# Designing a nanobody against ribosomal protein bS20

The target is small ribosomal subunit protein bS20 from Fibrobacterota, or possibly one domain of it.

Target sequence: MPSHKSCRKRIATSKKQNVRNRTAKSRMNTAIKRVLSAKDSTSAQTELKNAYSVIDKTAQAGIIHRNMAANRKASLAKAVRKIGA

Starting nanobody, numbered sequentially along the chain: QVQLQESGGGLVQAGDSLRLSCAASGRTDSLETMGWFRQAPGKEREFVAGIYWNVDLTHYADFVKGRFTISRDNVKNTVYLQMNSLKPEDTAVYYCAASRGLVTVGNRDDYDYWGQGTQVTVSS

Folding the sequences together gives this model.
Amino acid sequence: MPSHKSCRKRIATSKKQNVRNRTAKSRMNTAIKRVLSAKDSTSAQTELKNAYSVIDKTAQAGIIHRNMAANRKASLAKAVRKIGA
Amino acid sequence: QVQLQESGGGLVQAGDSLRLSCAASGRTDSLETMGWFRQAPGKEREFVAGIYWNVDLTHYADFVKGRFTISRDNVKNTVYLQMNSLKPEDTAVYYCAASRGLVTVGNRDDYDYWGQGTQVTVSS
């Protein structure tokens, strides 16, 4: 039977991880919104670079799978290419 | 695969309100973008409203401004189009569309899945 101290540490660590995960996902969603809300190609390209960084950092932290990160980056790049067209 | 079914169309008078529904079934967990398009007789299918499913961002065609609202219910996998202050020129078949990607909501060619459409007729 694990000690009470070990159980309390795991509970506190899990709560901290859940807060970090929600914050990282919110930052990622905000970055995506900025790309998709851009009015011209220049601002869209600037926001895309930031979104790439935030998406990659979210995946590196293990919060989203790398396949999801790759799919979202590809989708955003395609959307940005169409803004000036 | 994803199936889309529109409902809620009908015949109404100018000034009336109508709410369209688009129920999505199948592998809906991967959908990122959904939109409403309309096609009047003799015209090309045109964008009405769109929503980015997971980031809760909406866009509207200029002619809609202030009259229509797109929304979603993730529990029911349903997207709605609330249409207020309807005009005879809103008469069209309304189509629901969906994509697995974060596409430009106004580009009809970027949508992977389409419903059969629901008729909205607005009389004077």

All structures and outcomes here are computed rather than measured, so any effect on binding is a prediction that may be mistaken.

## 1. Y52R/G101L

The double mutant Y52R/G101L is far inferior to the starting design by the score. Originally, Y52 in the binder's CDR2 loop rests against target L36, and G101 in CDR3 grazes target S75. The mutant cannot be placed reliably on the target. A charge beside leucine or added bulk at the glycine could be responsible, but the two effects cannot be separated.

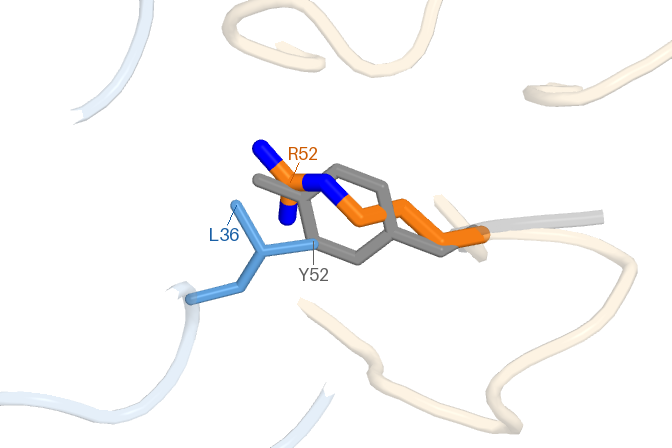
Y52R beside target L36, with the old side chain in gray, the new one in orange and target residues in blue. Only one of the repeated predictions is pictured each time, with dashes for its possible hydrogen bonds; only those that persist from model to model count as bonds in the text.

## 2. N107S

N107S performs about as well as the starting design in silico. In CDR3, the asparagine only brushes target K82, whereas the serine lies against it and forms a hydrogen bond. Elsewhere, binder D110 gains a salt bridge to target K78, while binder L102 loses contact with target L36. These changes may cancel out, and the mutation is not kept.

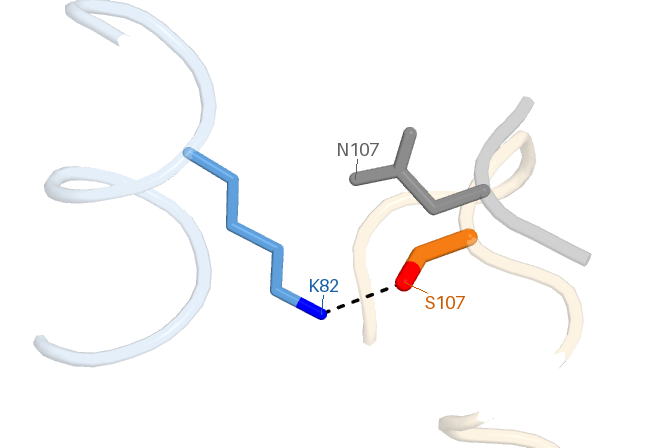
N107S next to target K82.

## 3. L102Q

With L102Q, the nanobody greatly underperforms the starting design in silico. L102 of CDR3 sits against target L36, S75 and L76, a largely nonpolar patch on the helices. The mutant has no dependable binding geometry. Glutamine is close to leucine in size, so the likely problem is burying a polar amide among leucines.

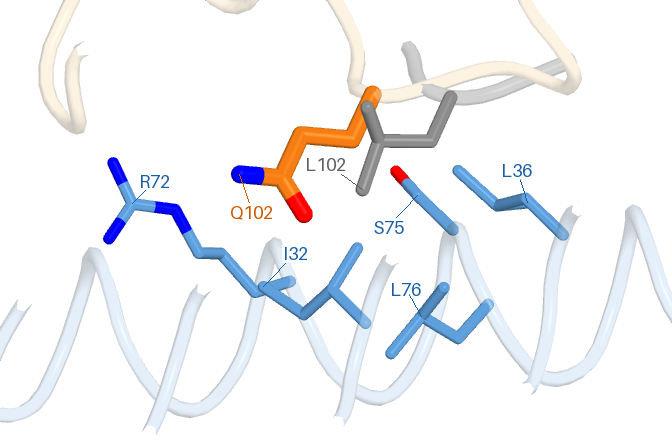
L102Q among target I32, L36, R72, S75 and L76.

## 4. E32G/L102A

By the score, E32G/L102A is inferior to the starting design. Glycine removes the CDR1 carboxylate that forms a salt bridge with target R72, and alanine trims the side chain that reaches target L36, S75 and L76. Either loss could matter, and the mutant's placement is too uncertain to show new contacts.

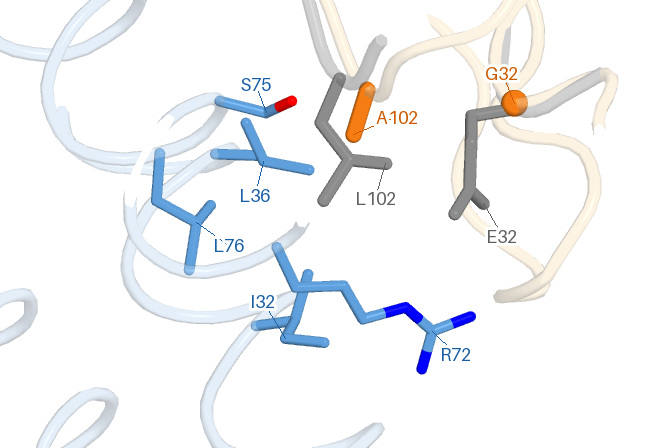
E32G/L102A laid onto the earlier design's pose, near target I32, L36, R72, S75 and L76.

## 5. E32K

E32K underperforms the starting design in silico by a wide margin. Binder E32 pairs with target R72, and lysine would put a positive charge opposite that arginine. No trustworthy complex emerges. The likely explanation is that an attraction has become a repulsion.

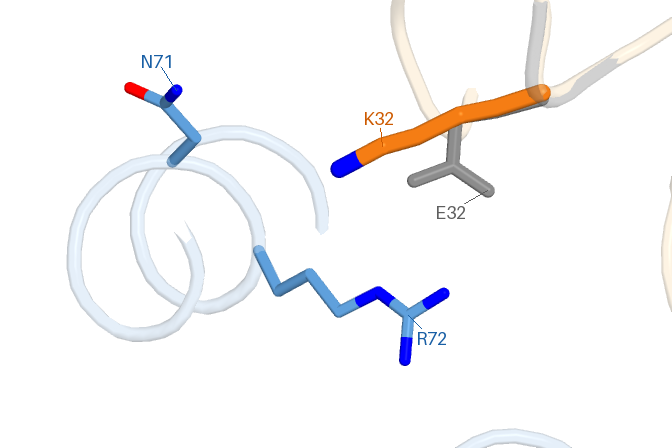
E32K overlaid on the earlier design's pose, with target N71 and R72.

## 6. T104S

The score puts T104S roughly level with the starting design, which is retained. T104 of CDR3 lightly touches target A79 and K82, and serine keeps only the faint contact with A79. Threonine's methyl group appears to contribute little at this edge of the interface.

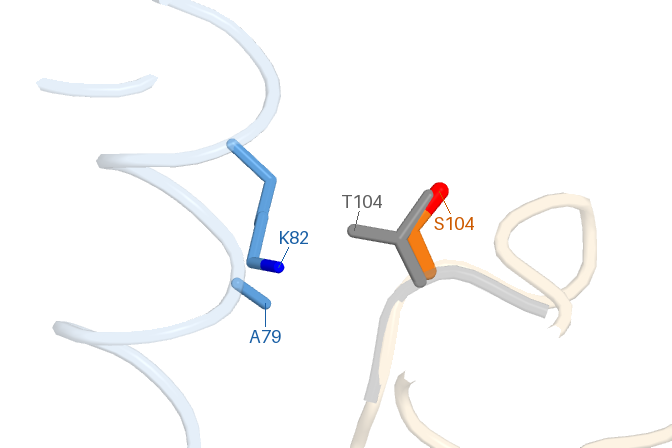
T104S near target A79 and K82.

## 7. L57Y

L57Y is inferior to the starting design by the score. In CDR2, L57 leans on target K33 and L36, where it can meet nonpolar carbons of both side chains. The tyrosine mutant finds no convincing position on the target, perhaps because a long, rigid ring fits this spot less well.

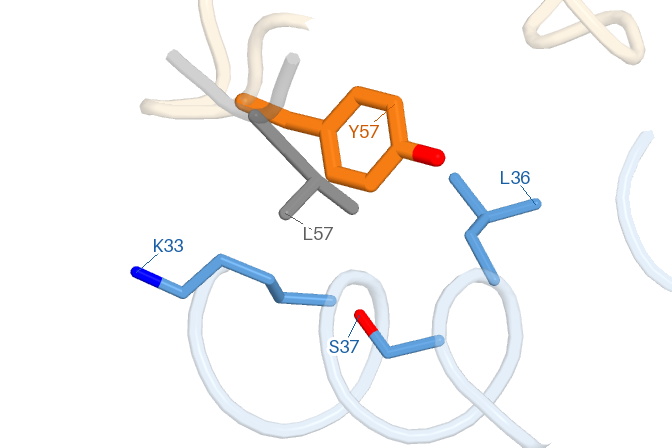
L57Y alongside target K33, L36 and S37.

## 8. L102F

L102F outperforms the starting design in silico and becomes the best design so far. Phenylalanine keeps leucine's contacts with target L36, S75 and L76, reaches target I32 and R72 as well, and makes a backbone hydrogen bond to S75. The ring probably fills the nonpolar patch more completely. The following mutants are built on this design.

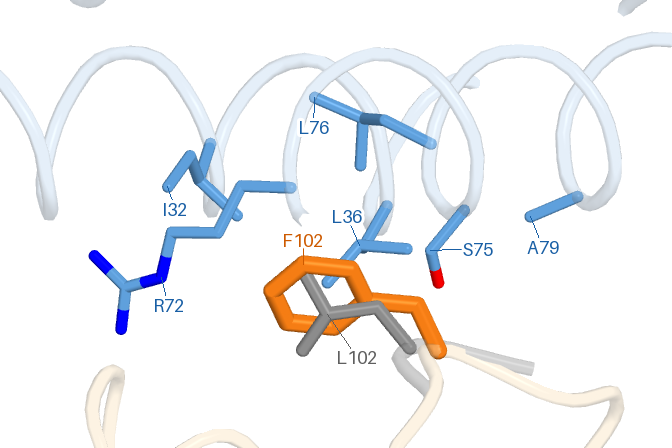
L102F amid target I32, L36, R72, S75, L76 and A79.

## 9. Y52F/N54V

Against the best design so far, Y52F/N54V is far inferior by the score. Binder F52 still meets target L36, and V54, also in CDR2, skims target N29 and R72 just as the asparagine does. Both mutations remove polar groups, but the contacts do not explain the drop or assign it to either one.

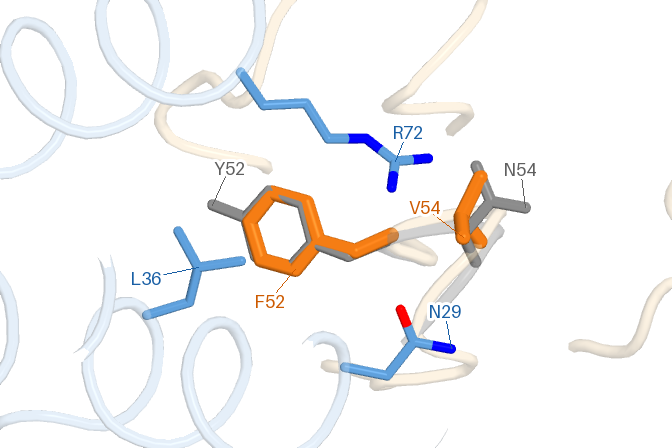
Y52F/N54V with target N29, L36 and R72.

## 10. S99A

S99A essentially ties with the best design so far in silico and is not carried forward. Neither serine nor alanine at this CDR3 position makes a lasting contact with the target, which fits the neutral result.

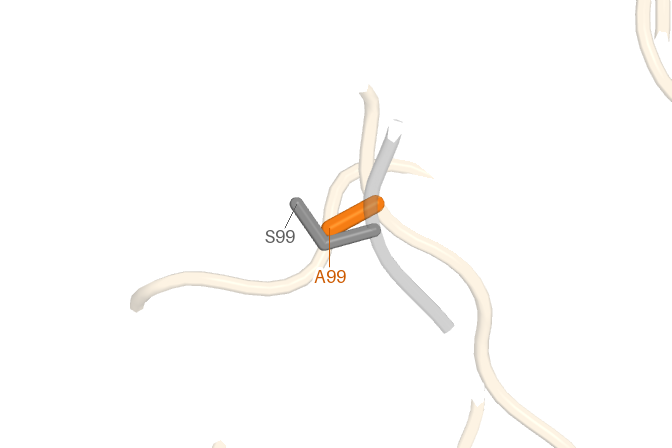
S99A, with no target residue close enough to be drawn.

## 11. L57E/D110E

The mutant L57E/D110E underperforms the best design so far in silico. Binder E57 stays against target K33 but trades target L36 for S37. In CDR3, E110 preserves the aspartate's salt bridge to target K82 and also lies against that lysine. The lost nonpolar contact with L36 is a plausible cause, although neither mutation is tested alone.

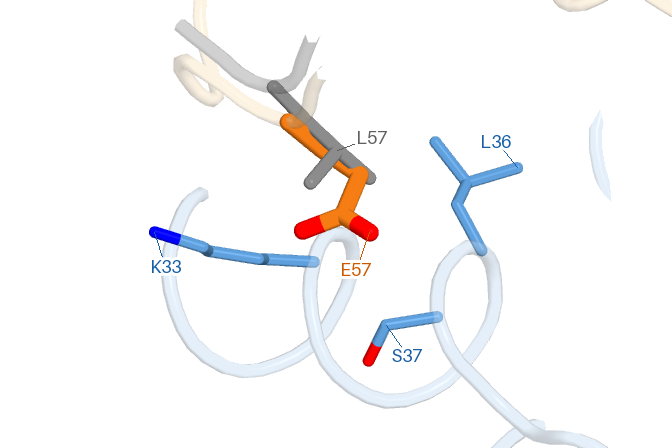
L57E beside target K33, L36 and S37.

## 12. Y52A

By the score, Y52A is far inferior to the best design so far. The binder's tyrosine ring reaches target L36, whereas alanine makes no consistent contact with the target. This single mutation shows that the prediction depends on Y52, probably because it covers L36 and perhaps also because it supports the neighboring loops.

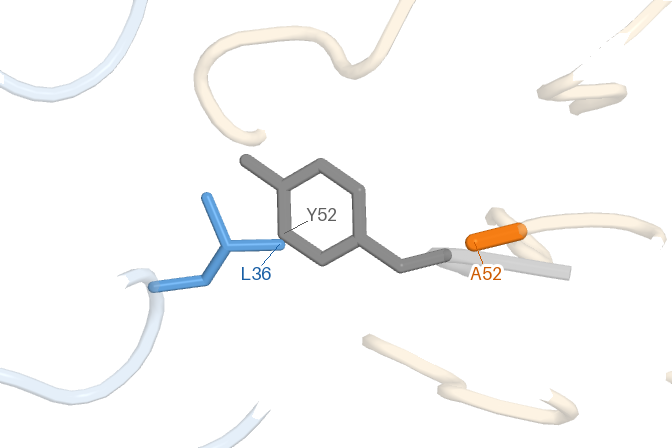
Y52A opposite target L36.

## 13. D29F/F102L

D29F/F102L heavily underperforms the best design so far in silico. Binder position 29, in CDR1, has no stable target contact with either side chain. Leucine at 102 retains the backbone hydrogen bond to target S75 and contact with L76, but loses target I32, L36 and R72. The smaller footprint probably hurts, though D29F may add an indirect cost.

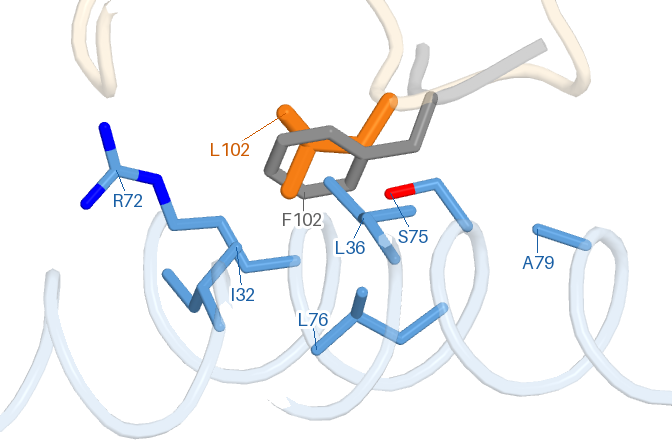
F102L among target I32, L36, R72, S75, L76 and A79.

## 14. F102E

F102E is far inferior by the score to the best design so far. It replaces the ring that spans target I32, L36, R72, S75 and L76 with an acid, and no reliable complex is predicted. Target R72 might seem a good partner for glutamate, but burying a charge among nonpolar residues probably costs more than that pairing could return.

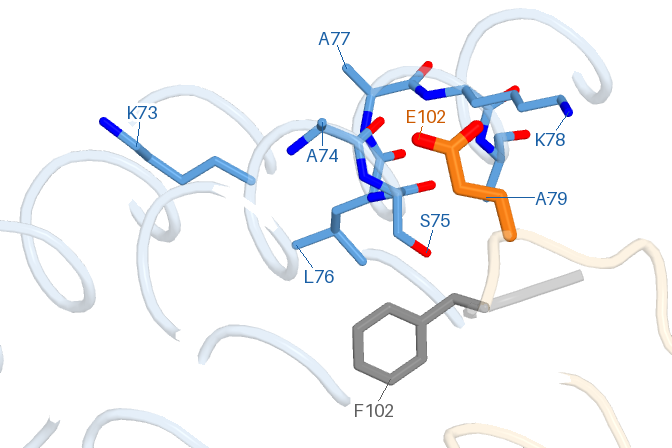
F102E laid onto the earlier design's pose, near target residues including S75, L76 and A79.

## 15. F102D

In silico, F102D also falls far short of the best design so far. The aromatic ring is gone, and the nanobody's position is again uncertain. Aspartate carries the same charge as glutamate with less reach. Together with L102Q, these mutants suggest that the patch around target L36 and L76 disfavors polar side chains.

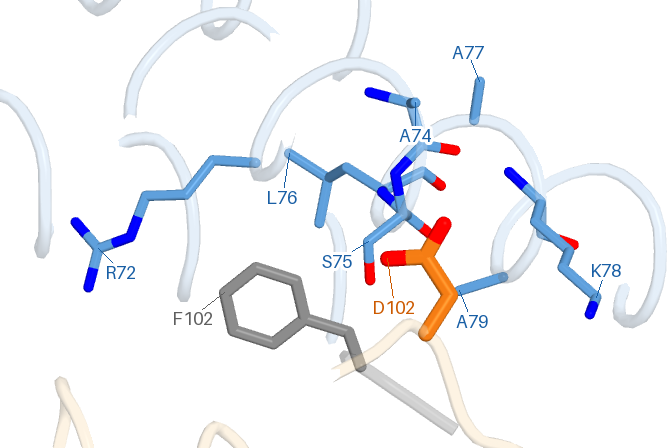
F102D overlaid on the earlier design's pose, near target residues including R72, S75 and L76.

## 16. N54G/F102W

N54G/F102W is inferior to the best design so far by a large margin in the score. The mutant yields no credible binding arrangement. Tryptophan may be too bulky for the space F102 occupies beside target I32, L36 and L76, or glycine may loosen CDR2 near target N29. The pairing leaves both possibilities open.

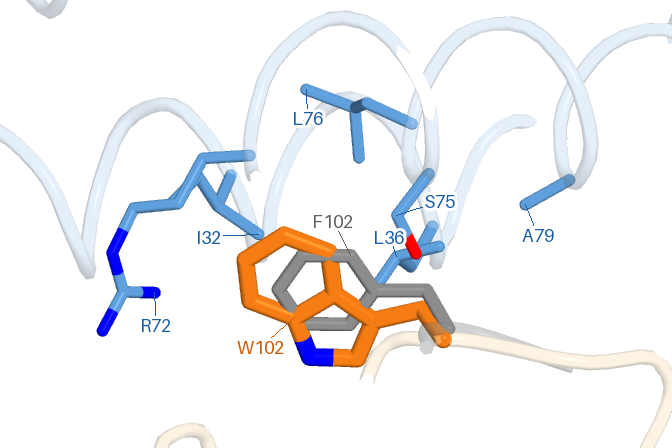
F102W amid target I32, L36, R72, S75, L76 and A79.

## 17. T104V/N107L

T104V/N107L is superior by the score to the best design so far, and both mutations are carried forward with F102. Binder T104 only grazes target K82, while valine makes light contact with target A79, K82 and I83. Binder N107 has no persistent contact in the parent design, but leucine settles against K82.

Lysine has a hydrocarbon stem below its charged tip, so nonpolar side chains can plausibly extend the interface here. The gain belongs to the pair, since neither mutation is isolated.

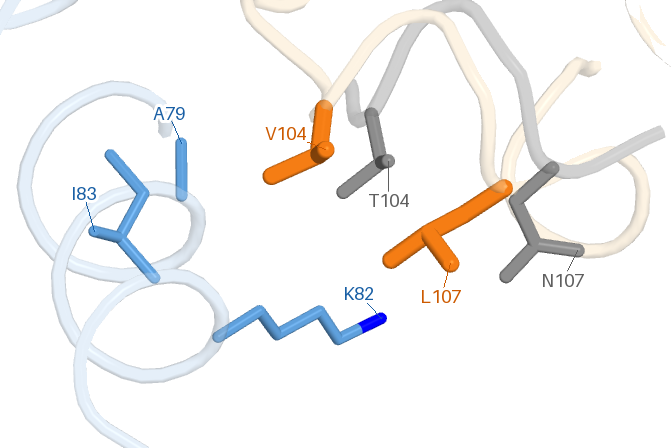
T104V/N107L next to target A79, K82 and I83.

## 18. L57V/F102L

L57V/F102L greatly underperforms the updated best design so far in silico. Valine shortens the binder side chain that meets target K33 and L36, and leucine removes the ring contacting target I32, L36, R72, S75 and L76. The resulting complex is too uncertain to interpret. Shrinking two neighbors of L36 at once may leave that surface poorly covered.

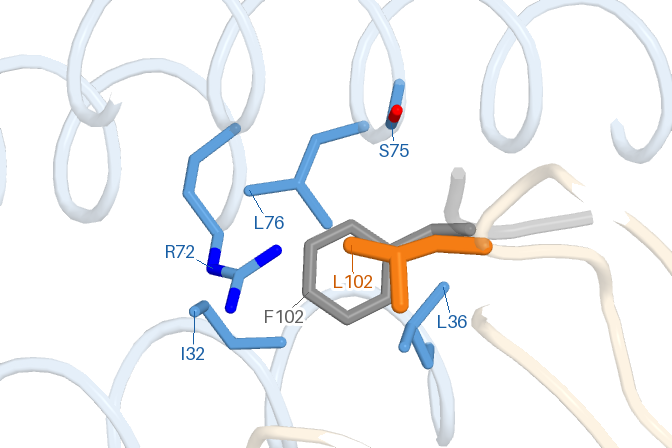
F102L with target I32, L36, R72, S75 and L76.

## 19. N54E/G101P

By the score, N54E/G101P is inferior to the best design so far. In that design, binder N54 makes a backbone hydrogen bond to target N29, whereas E54 only brushes target N29 and R72. Proline at 101 grazes target S75, as glycine does. The lost hydrogen bond or a stiffer CDR3 could account for the decline.

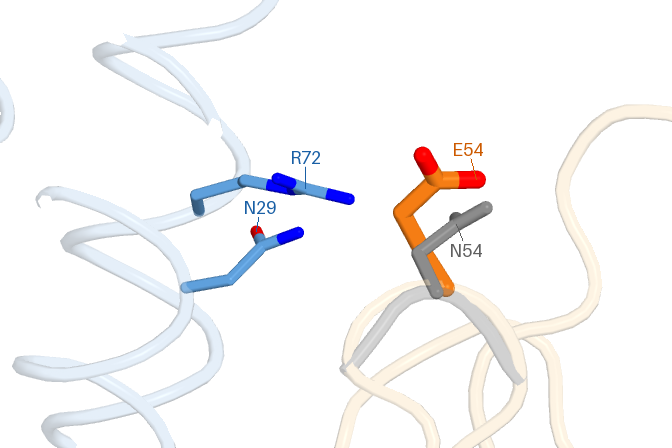
N54E near target N29 and R72.

## What the target wants from a binder

The best design overall is L102F/T104V/N107L. It far outperforms the starting nanobody in silico, and its interface is predicted with moderate confidence.

Final sequence: QVQLQESGGGLVQAGDSLRLSCAASGRTDSLETMGWFRQAPGKEREFVAGIYWNVDLTHYADFVKGRFTISRDNVKNTVYLQMNSLKPEDTAVYYCAASRGFVVVGLRDDYDYWGQGTQVTVSS

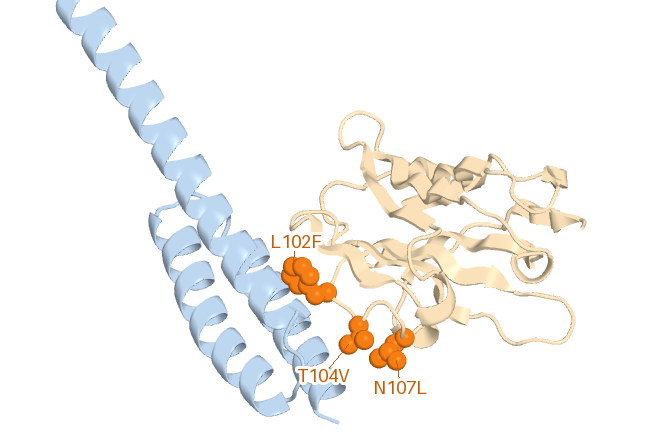
The whole final complex, with the target in pale blue, the binder in pale orange and the side chains that differ from the start as orange spheres.

The predictions favor a binder that covers the nonpolar helical surface formed by target I32, L36 and L76. Binder position 102 is central, and phenylalanine does best among the residues tried there. CDR2 completes the cover, with Y52 on target L36, L57 on target K33 and L36, and V55 on target N29 and I32. Backbone hydrogen bonds join binder N54 to target N29 and binder V55 to target K33, although V55 is never varied.

Around this core, the modelled interface pairs acids with the target's basic residues: binder E32 with R72, and binder D110 with K82. At the edge formed by target A79, K82 and I83, the predictions favor the nonpolar binder pair V104 and L107.

On the binder, they argue against polar or acidic residues at 102, lysine at 32, alanine at 52 and tyrosine at 57. Other substitutions at 52 and 57, replacements of N54 or G101, and alanine or tryptophan at 102 also fare poorly, but only in double mutants, so those warnings are less certain.